# Designing a minibinder for a DUF2241 domain-containing protein

Target, a DUF2241 domain-containing protein: MKGEKDLHTLLRTMKPKHNIGDYVFCVIHDFTGINMDDIVLFFKEQEGTTIIIKKELADHLKLDYSFVSGWITLTVHSSLEAIGLTAAFSAALSEAGISCNVVAAFYHDHIFVPKEDTPKAIEVLNRFSA

Starting binder: GGHSMSPKEMEKAAKKAIKKLDKLLKENRKKLSKEERKSIKSTLKDAKELLEAGELDIKMAAYIAAIEALIEKLQ

Backbone model:
């Protein structure tokens, strides 16, 4: 599947999607007691496996986390322009004083921002398509 | 939070980034597909238009970052 390559077009036609729920980053050392369908992402590190899951699940499993995130999906993708698109969105959020974690997945880029900043992050990202 | 650039700093950064990517586009013409060259030219045009309009805000910051990422890839 070939994604959109033109940054101008990507920025104007892309609509950020706010995924329902509150999400947290936790560290686990095995998947015991965790349904794989509830894991948004896992990433193996030397210190353990980072997972992204809903806050409610982490609380139920008594897993530690340091902050709560909103999950925003960028609805378009491209090969070369995906690098430029991510850089553009990250810089826009940074200029607005919003921290973000970016996950560049196969189909889409995903952005995790502090829960408190999620409405403002959506507003900032929507300025490109207005 | 940290505010990253004043409008004057942003103007200088934009001019420098545009000039460098324009140069790299010419130097890498044969290594880039027609579609890639068209996309880079469109990005440069947008940044130049924002600069000419004096739009030195969130959008310009985004275009500077995109241009810098492209420069990094093409060097």
């Amino acid at each position: 599947m070939k994604g959109e390559k033109d940054l101008h077009t990507l920025l104007r036609t892309m609509k950020p999607k706010h995924n329902i729920g509150d999400y947290v980053f936790c560290v686990i050392h095995d998947f015991t007691g965790i349904n794989m369908d509830d894991i948004v992402l896992f990433f193996k590190e030397q210190e353990g496996t980072t997972i992204i899951i809903k806050k409610e699940l982490a609380d139920h499993l008594k897993l530690d986390y340091s902050f709560v995130s909103g999950w925003i999906t960028l609805t378009v993708h491209s090969s070369l322009e995906a690098i430029g698109l991510t850089a553009a969105f990250s810089a826009a959020l940074s200029e607005a004083g919003i921290s973000c974690n970016v996950v560049a997945a196969f189909y889409h880029d995903h952005i995790f921002v502090p829960k408190e900043d999620t409405p403002k992050a959506i507003e900032v990202l929507n300025r490109f398509s207005a | 939070g940290g505010h990253s650039m004043s409008p004057k700093e942003m103007e200088k950064a934009a001019k420098k980034a545009i000039k460098k990517l324009d140069k790299l586009l010419k130097e890498n013409r044969k290594k880039l597909s027609k579609e890639e060259r068209k996309s880079i030219k469109s990005t440069l045009k947008d940044a130049k238009e924002l600069l000419e309009a004096g739009e030195l805000d969130i959008k310009m910051a985004a275009y500077i970052a995109a241009i810098e990422a492209l420069i990094e890839k093409l060097q």

All structures and outcomes described here were computed, and none was measured in an experiment.

## Helix 3 and the loop before it

The first candidate carried Y63I in helix 3 and was expected to bind more weakly than the starting design, which remained the template (the best design so far). Y63 had rested against the target's L11, whereas the variant could not be placed reliably on the target. A shorter, branched isoleucine probably could not replace the ring's broad surface.

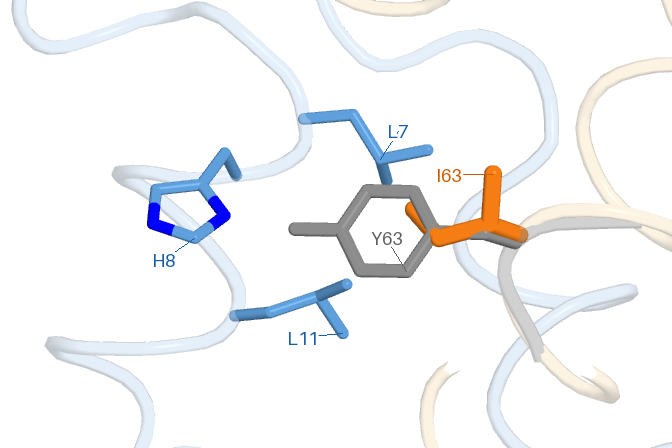
Y63I near the target's L7, H8 and L11, with the old side chain gray, the new one orange and target residues blue. Each close-up shows one of several predicted models, with close polar atoms joined by dashes; the discussion ignores those that don't recur across predictions.

With K59L and A62G introduced together in helix 3, binding was predicted to improve, and this candidate became the template. K59 had touched the target's F128, while L59 lay against both R127 and F128. A62 had pressed on target A88 and F128; G62 only grazed these, A91 and A92. Elsewhere, binder S39, S42 and I58 gained packing with target D6, H8 and A96, respectively, while binder D46 lost its packing on H8. Leucine may suit the aromatic F128, and glycine may let the helices sit closer, but neither replacement was tested alone.

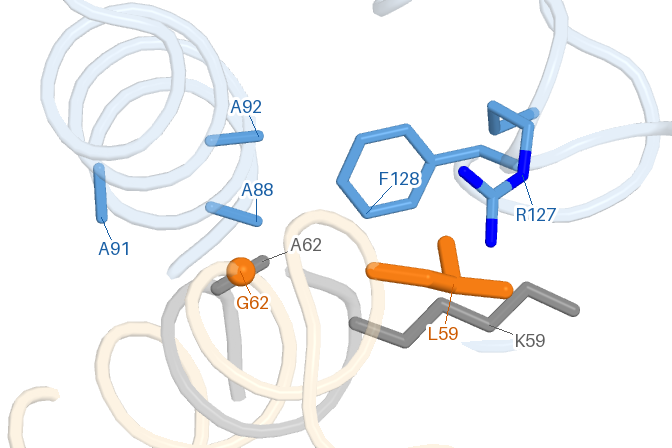
K59L and A62G beside the target's A88, A91, A92, R127 and F128.

The A65S candidate, also altered in helix 3, was modelled to associate less readily than the template. Serine kept alanine's contact with the target's A87 and added a hydrogen bond to its backbone. That bond may not have repaid the cost of taking a hydroxyl away from water.

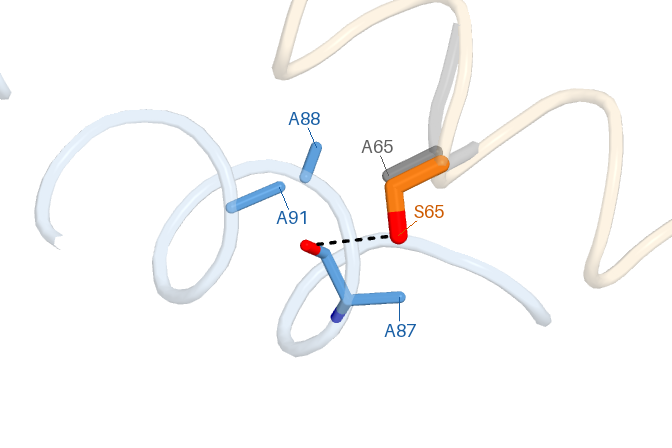
A65S with the target's A87, A88 and A91.

One would expect the L56Y candidate, changed in the loop before helix 3, to bind far more weakly. L56 had made no lasting contact with the target, yet the variant had no dependable bound arrangement. The contacts did not explain this, though tyrosine might have disturbed the binder's own fold.

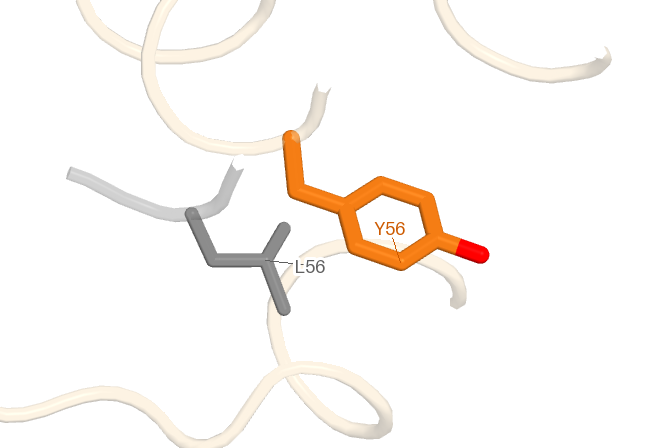
L56Y, with no target residue close enough to be drawn.

When G62R was introduced into helix 3, predicted binding weakened sharply. Glycine had sat lightly against the target's A88, A91, A92 and F128, and with arginine no convincing complex emerged. A long, charged side chain probably had neither room nor a polar partner on that hydrophobic surface.

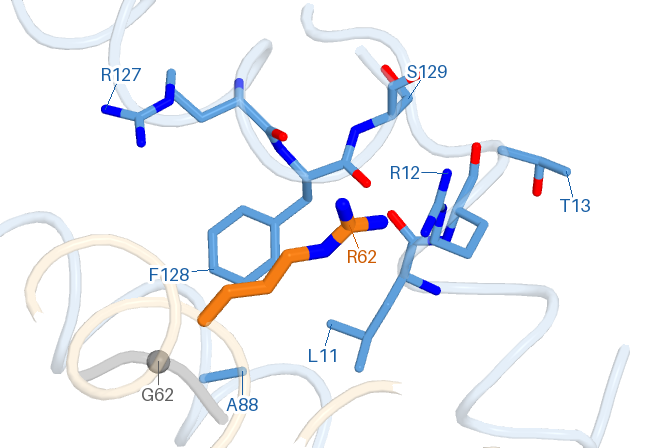
G62R laid onto the earlier design's pose, with target residues including L11, A88, R127 and F128.

The neighbouring replacement A61S gave a candidate computed to associate much less readily. A61 had leaned on the target's E95, but the serine variant's position was uncertain. Although glutamate is charged, part of its side chain is hydrocarbon, which may have suited a methyl group better than a hydroxyl.

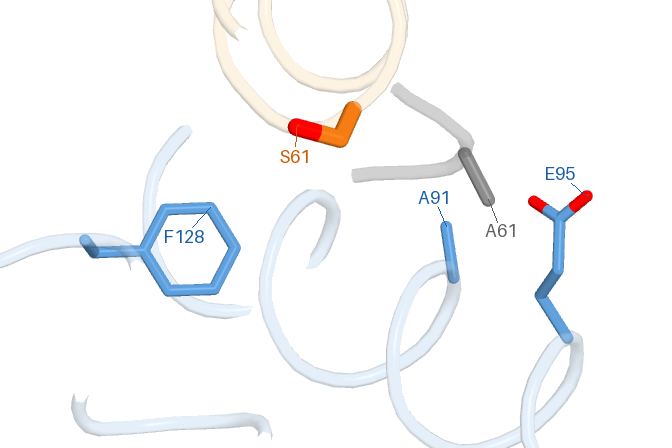
A61S near the target's A91, E95 and F128.

The next candidate combined D57H in the loop with A69L in helix 3 and was expected to bind less tightly. D57 had formed a salt bridge with the target's R127, whereas H57 merely brushed E95. A69 had skimmed target I83, G84 and A87, and L69 settled against I83. Meanwhile, binder A65 and A66 lost their packing on target A87 and G84, and binder S39 lost its hydrogen bond to the target's L7 backbone. The missing charge pair or leucine propping the helix away could each have contributed.

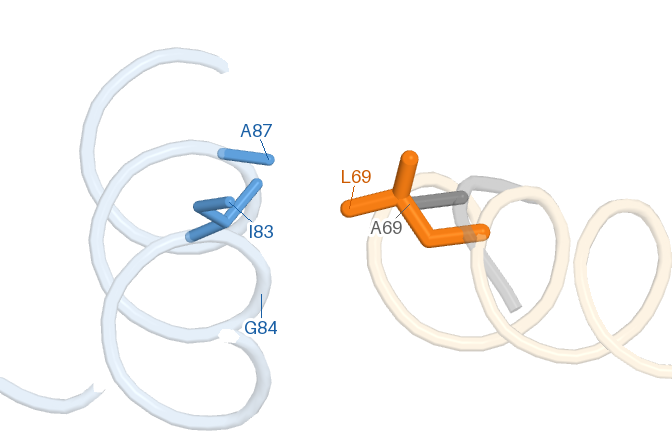
A69L with the target's I83, G84 and A87.

With M5H in the N-terminal loop and L59W in helix 3, binding was predicted to deteriorate greatly. The backbone of M5 had hydrogen-bonded to the target's E95, and L59 had covered target R127 and F128. No trustworthy complex was obtained, and this candidate alone could not show which replacement was responsible.

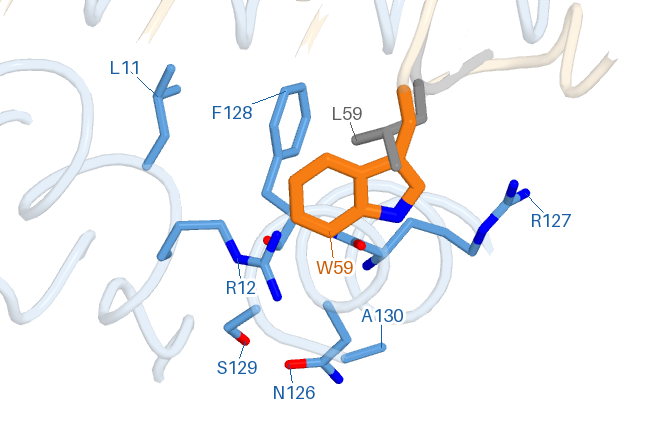
L59W laid onto the earlier design's pose, with target residues including L11, R127 and F128.

## Positions on helices 2 and 3

The S42V candidate, altered in helix 2, was modelled to associate less readily than the template. Both serine and valine lay against the target's H8, so the contacts offered no explanation. Valine branches close to the backbone, which can be awkward in a helix.

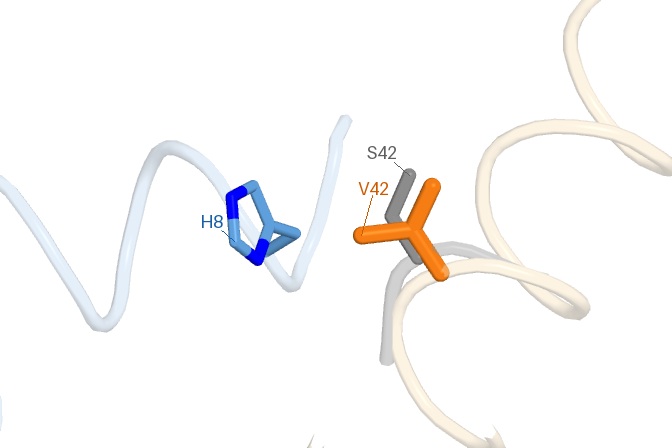
S42V next to the target's H8.

One would expect the G62L candidate, changed in helix 3, to bind far more weakly. Glycine's light contact with the target's A88, A91, A92 and F128 gave way to an unreliable placement. Since hydrophobic leucine fared badly just as arginine had, size was the likelier problem than charge.

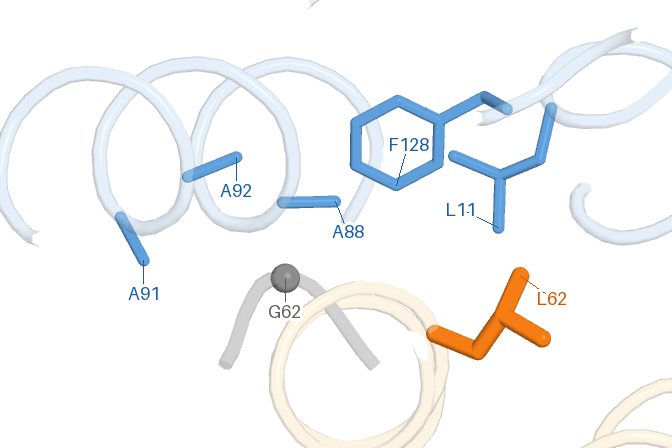
G62L laid onto the earlier design's pose, with the target's L11, A88, A91, A92 and F128.

When S42M was introduced into helix 2, predicted binding stayed about the same, and the template was kept. Methionine touched the target's H8 as serine had. This position apparently tolerated a long, flexible side chain without profiting from it, consistent with valine's difficulty being one of shape.

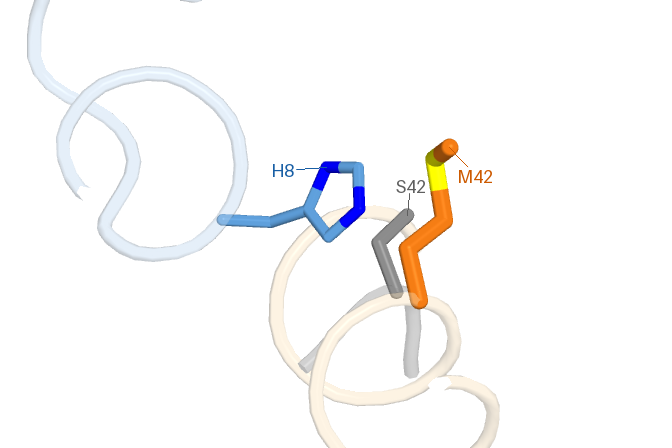
S42M next to the target's H8.

A candidate pairing D22E in helix 1 with A61P in helix 3 was computed to associate less readily. Neither acid at position 22 engaged the target consistently. P61 preserved alanine's contact with target E95, but binder S39 lost its packing on target D6. Proline lacks a backbone amide hydrogen and may have distorted the helix, although an effect of D22E could not be excluded.

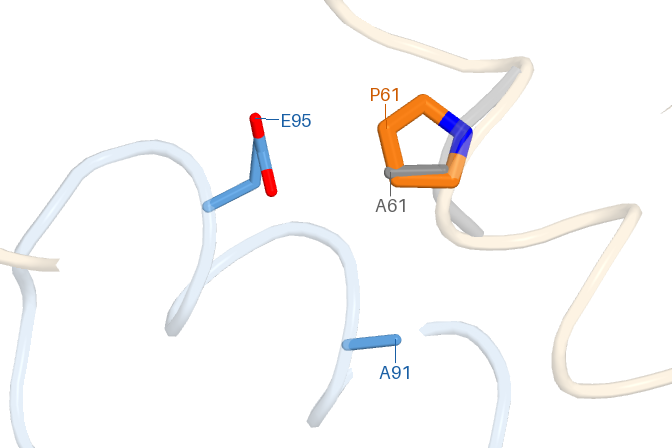
A61P near the target's A91 and E95.

The candidate carrying L59W alone was expected to bind much more weakly. Leucine had fitted against the target's R127 and F128, while the tryptophan variant found no credible position, probably because its rigid double ring was too bulky. This replacement was enough to account for the earlier result with M5H, whose own effect remained unknown.

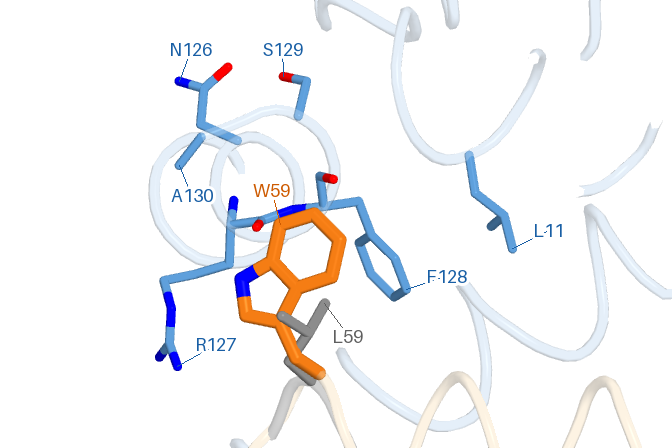
L59W laid onto the earlier design's pose, with target residues including N126, R127, F128 and S129.

With S39V in helix 2 and A66R in helix 3, predicted binding fell steeply. S39 had touched the target's D6 and hydrogen-bonded to it and to the L7 backbone, while A66 had rested on target G84. The variant could not be docked with confidence. Valine has no hydroxyl for those bonds, and arginine may have brought charge into a nonpolar spot, but the two effects were not separated.

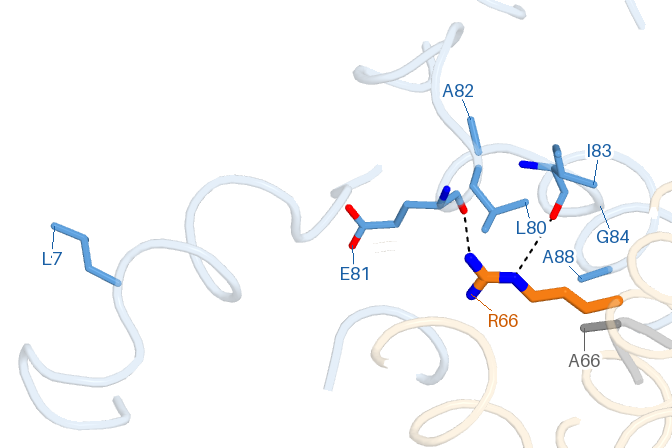
A66R with target residues including L7, I83, G84 and A88.

The helix 2 replacement T43Q gave a candidate modelled to associate far less readily. T43 had only grazed the target's L7 and H8, yet with glutamine the bound arrangement became uncertain. As at position 62, slight contact may have signalled a narrow gap with little room for a longer side chain.

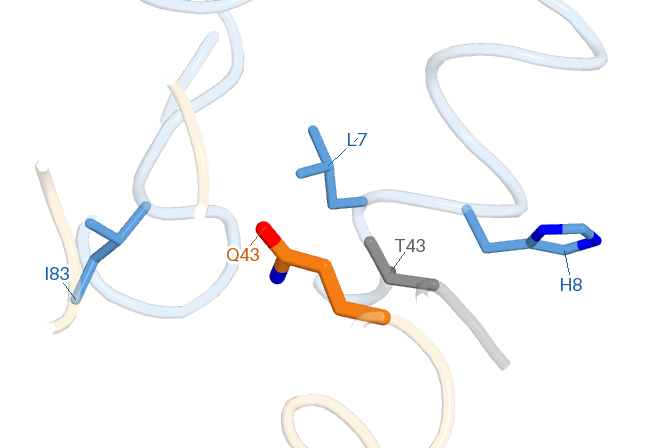
T43Q near the target's L7, H8 and I83.

## The surfaces around the target's E95 and G84

One would expect the I58F candidate, changed in helix 3, to bind more tightly, and it became the template. Isoleucine had contacted the target's A92, A96 and V124; phenylalanine kept these and also reached E95 and R127. Its ring probably covered the hydrophobic patch more fully, along with the hydrocarbon parts of the charged residues beside it. Binder L70 gained contact with target L7, while binder S39 and A66 lost their packing on target D6 and G84.

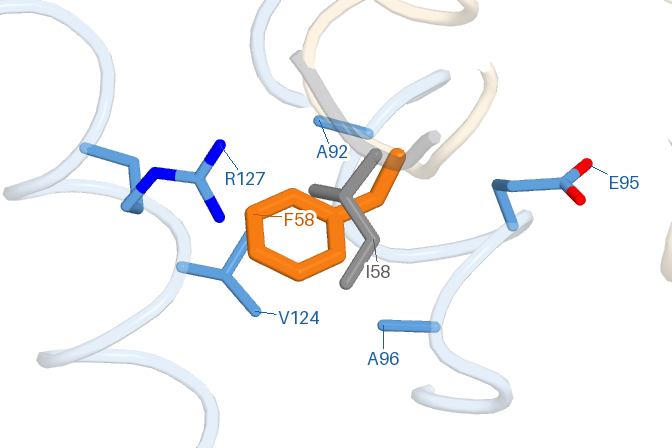
I58F among the target's A92, E95, A96, V124 and R127.

When S4N was introduced into the N-terminal loop, binding was predicted to change little, so the template kept serine. S4 had hydrogen-bonded to the target's E95, and N4 did so through its backbone. With a bond retained either way, the choice between these polar side chains seemed to matter little.

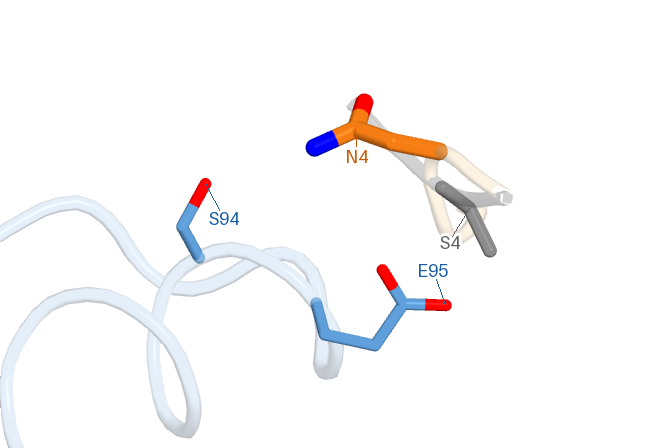
S4N beside the target's S94 and E95.

The A66F candidate, altered in helix 3, was computed to associate more readily and became the template. Alanine had made only glancing contact with the target's L7, G84 and A88, whereas phenylalanine nestled against these as well as L11 and L85. The ring probably filled a hydrophobic hollow, so the earlier result with S39V and A66R was unlikely to reflect a simple lack of space here. Binder S39 gained a hydrogen bond to the target's H8 backbone, and binder D46 regained packing on H8, while binder L70 lost contact with target L7 and I83.

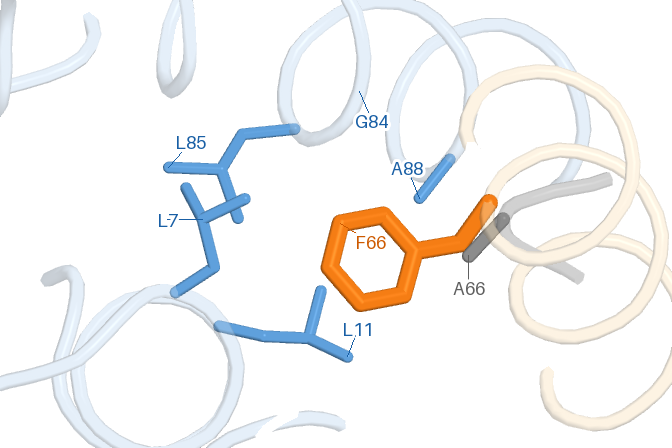
A66F among the target's L7, L11, G84, L85 and A88.

## What the target wants from a binder

The best design carried I58F, K59L, A62G and A66F. It had a confidently modelled interface and was predicted to bind far better than the starting design.

Final binder: GGHSMSPKEMEKAAKKAIKKLDKLLKENRKKLSKEERKSIKSTLKDAKELLEAGELDFLMAGYIAFIEALIEKLQ

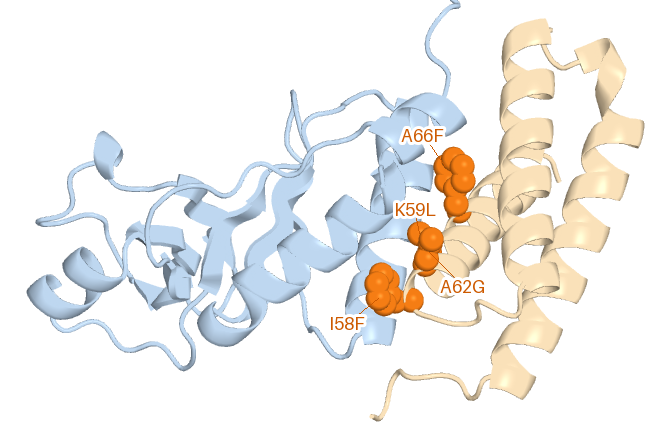
The whole final complex, with the target pale blue, the binder pale orange and the side chains that differ from the start as orange spheres.

The predictions favored a helix 3 that placed large hydrophobic side chains where the target appeared to have room. Binder F58 covered the patch around target A92, A96 and V124, and binder F66 occupied the one bounded by target L7, L11, G84, L85 and A88. Between them, binder Y63 met target L11 and F128, and binder L59 met target R127 and F128. Small residues were favored alongside these: alanine at binder positions 61 and 65, and glycine at 62, although G62 and L59 were only gained as a pair.

Polar contacts completed the modelled interface. Binder D57 and D46 formed salt bridges with target R127 and R12, respectively. Binder S39 and D46 hydrogen-bonded to target H8, and binder S4 and M5 to target E95. Binder position 4 tolerated asparagine, and position 42 methionine.

The predictions argued most strongly against leucine or arginine at binder position 62, tryptophan at 59, glutamine at 43, serine at 61 and tyrosine at 56. They also disfavored isoleucine at 63, serine at 65 and valine at 42, as well as the pairs D57H with A69L, D22E with A61P and, especially, S39V with A66R. Light contact alone was a poor guide to where a side chain could grow: the predictions rewarded a ring at 66 but penalized added bulk at 43 and 62.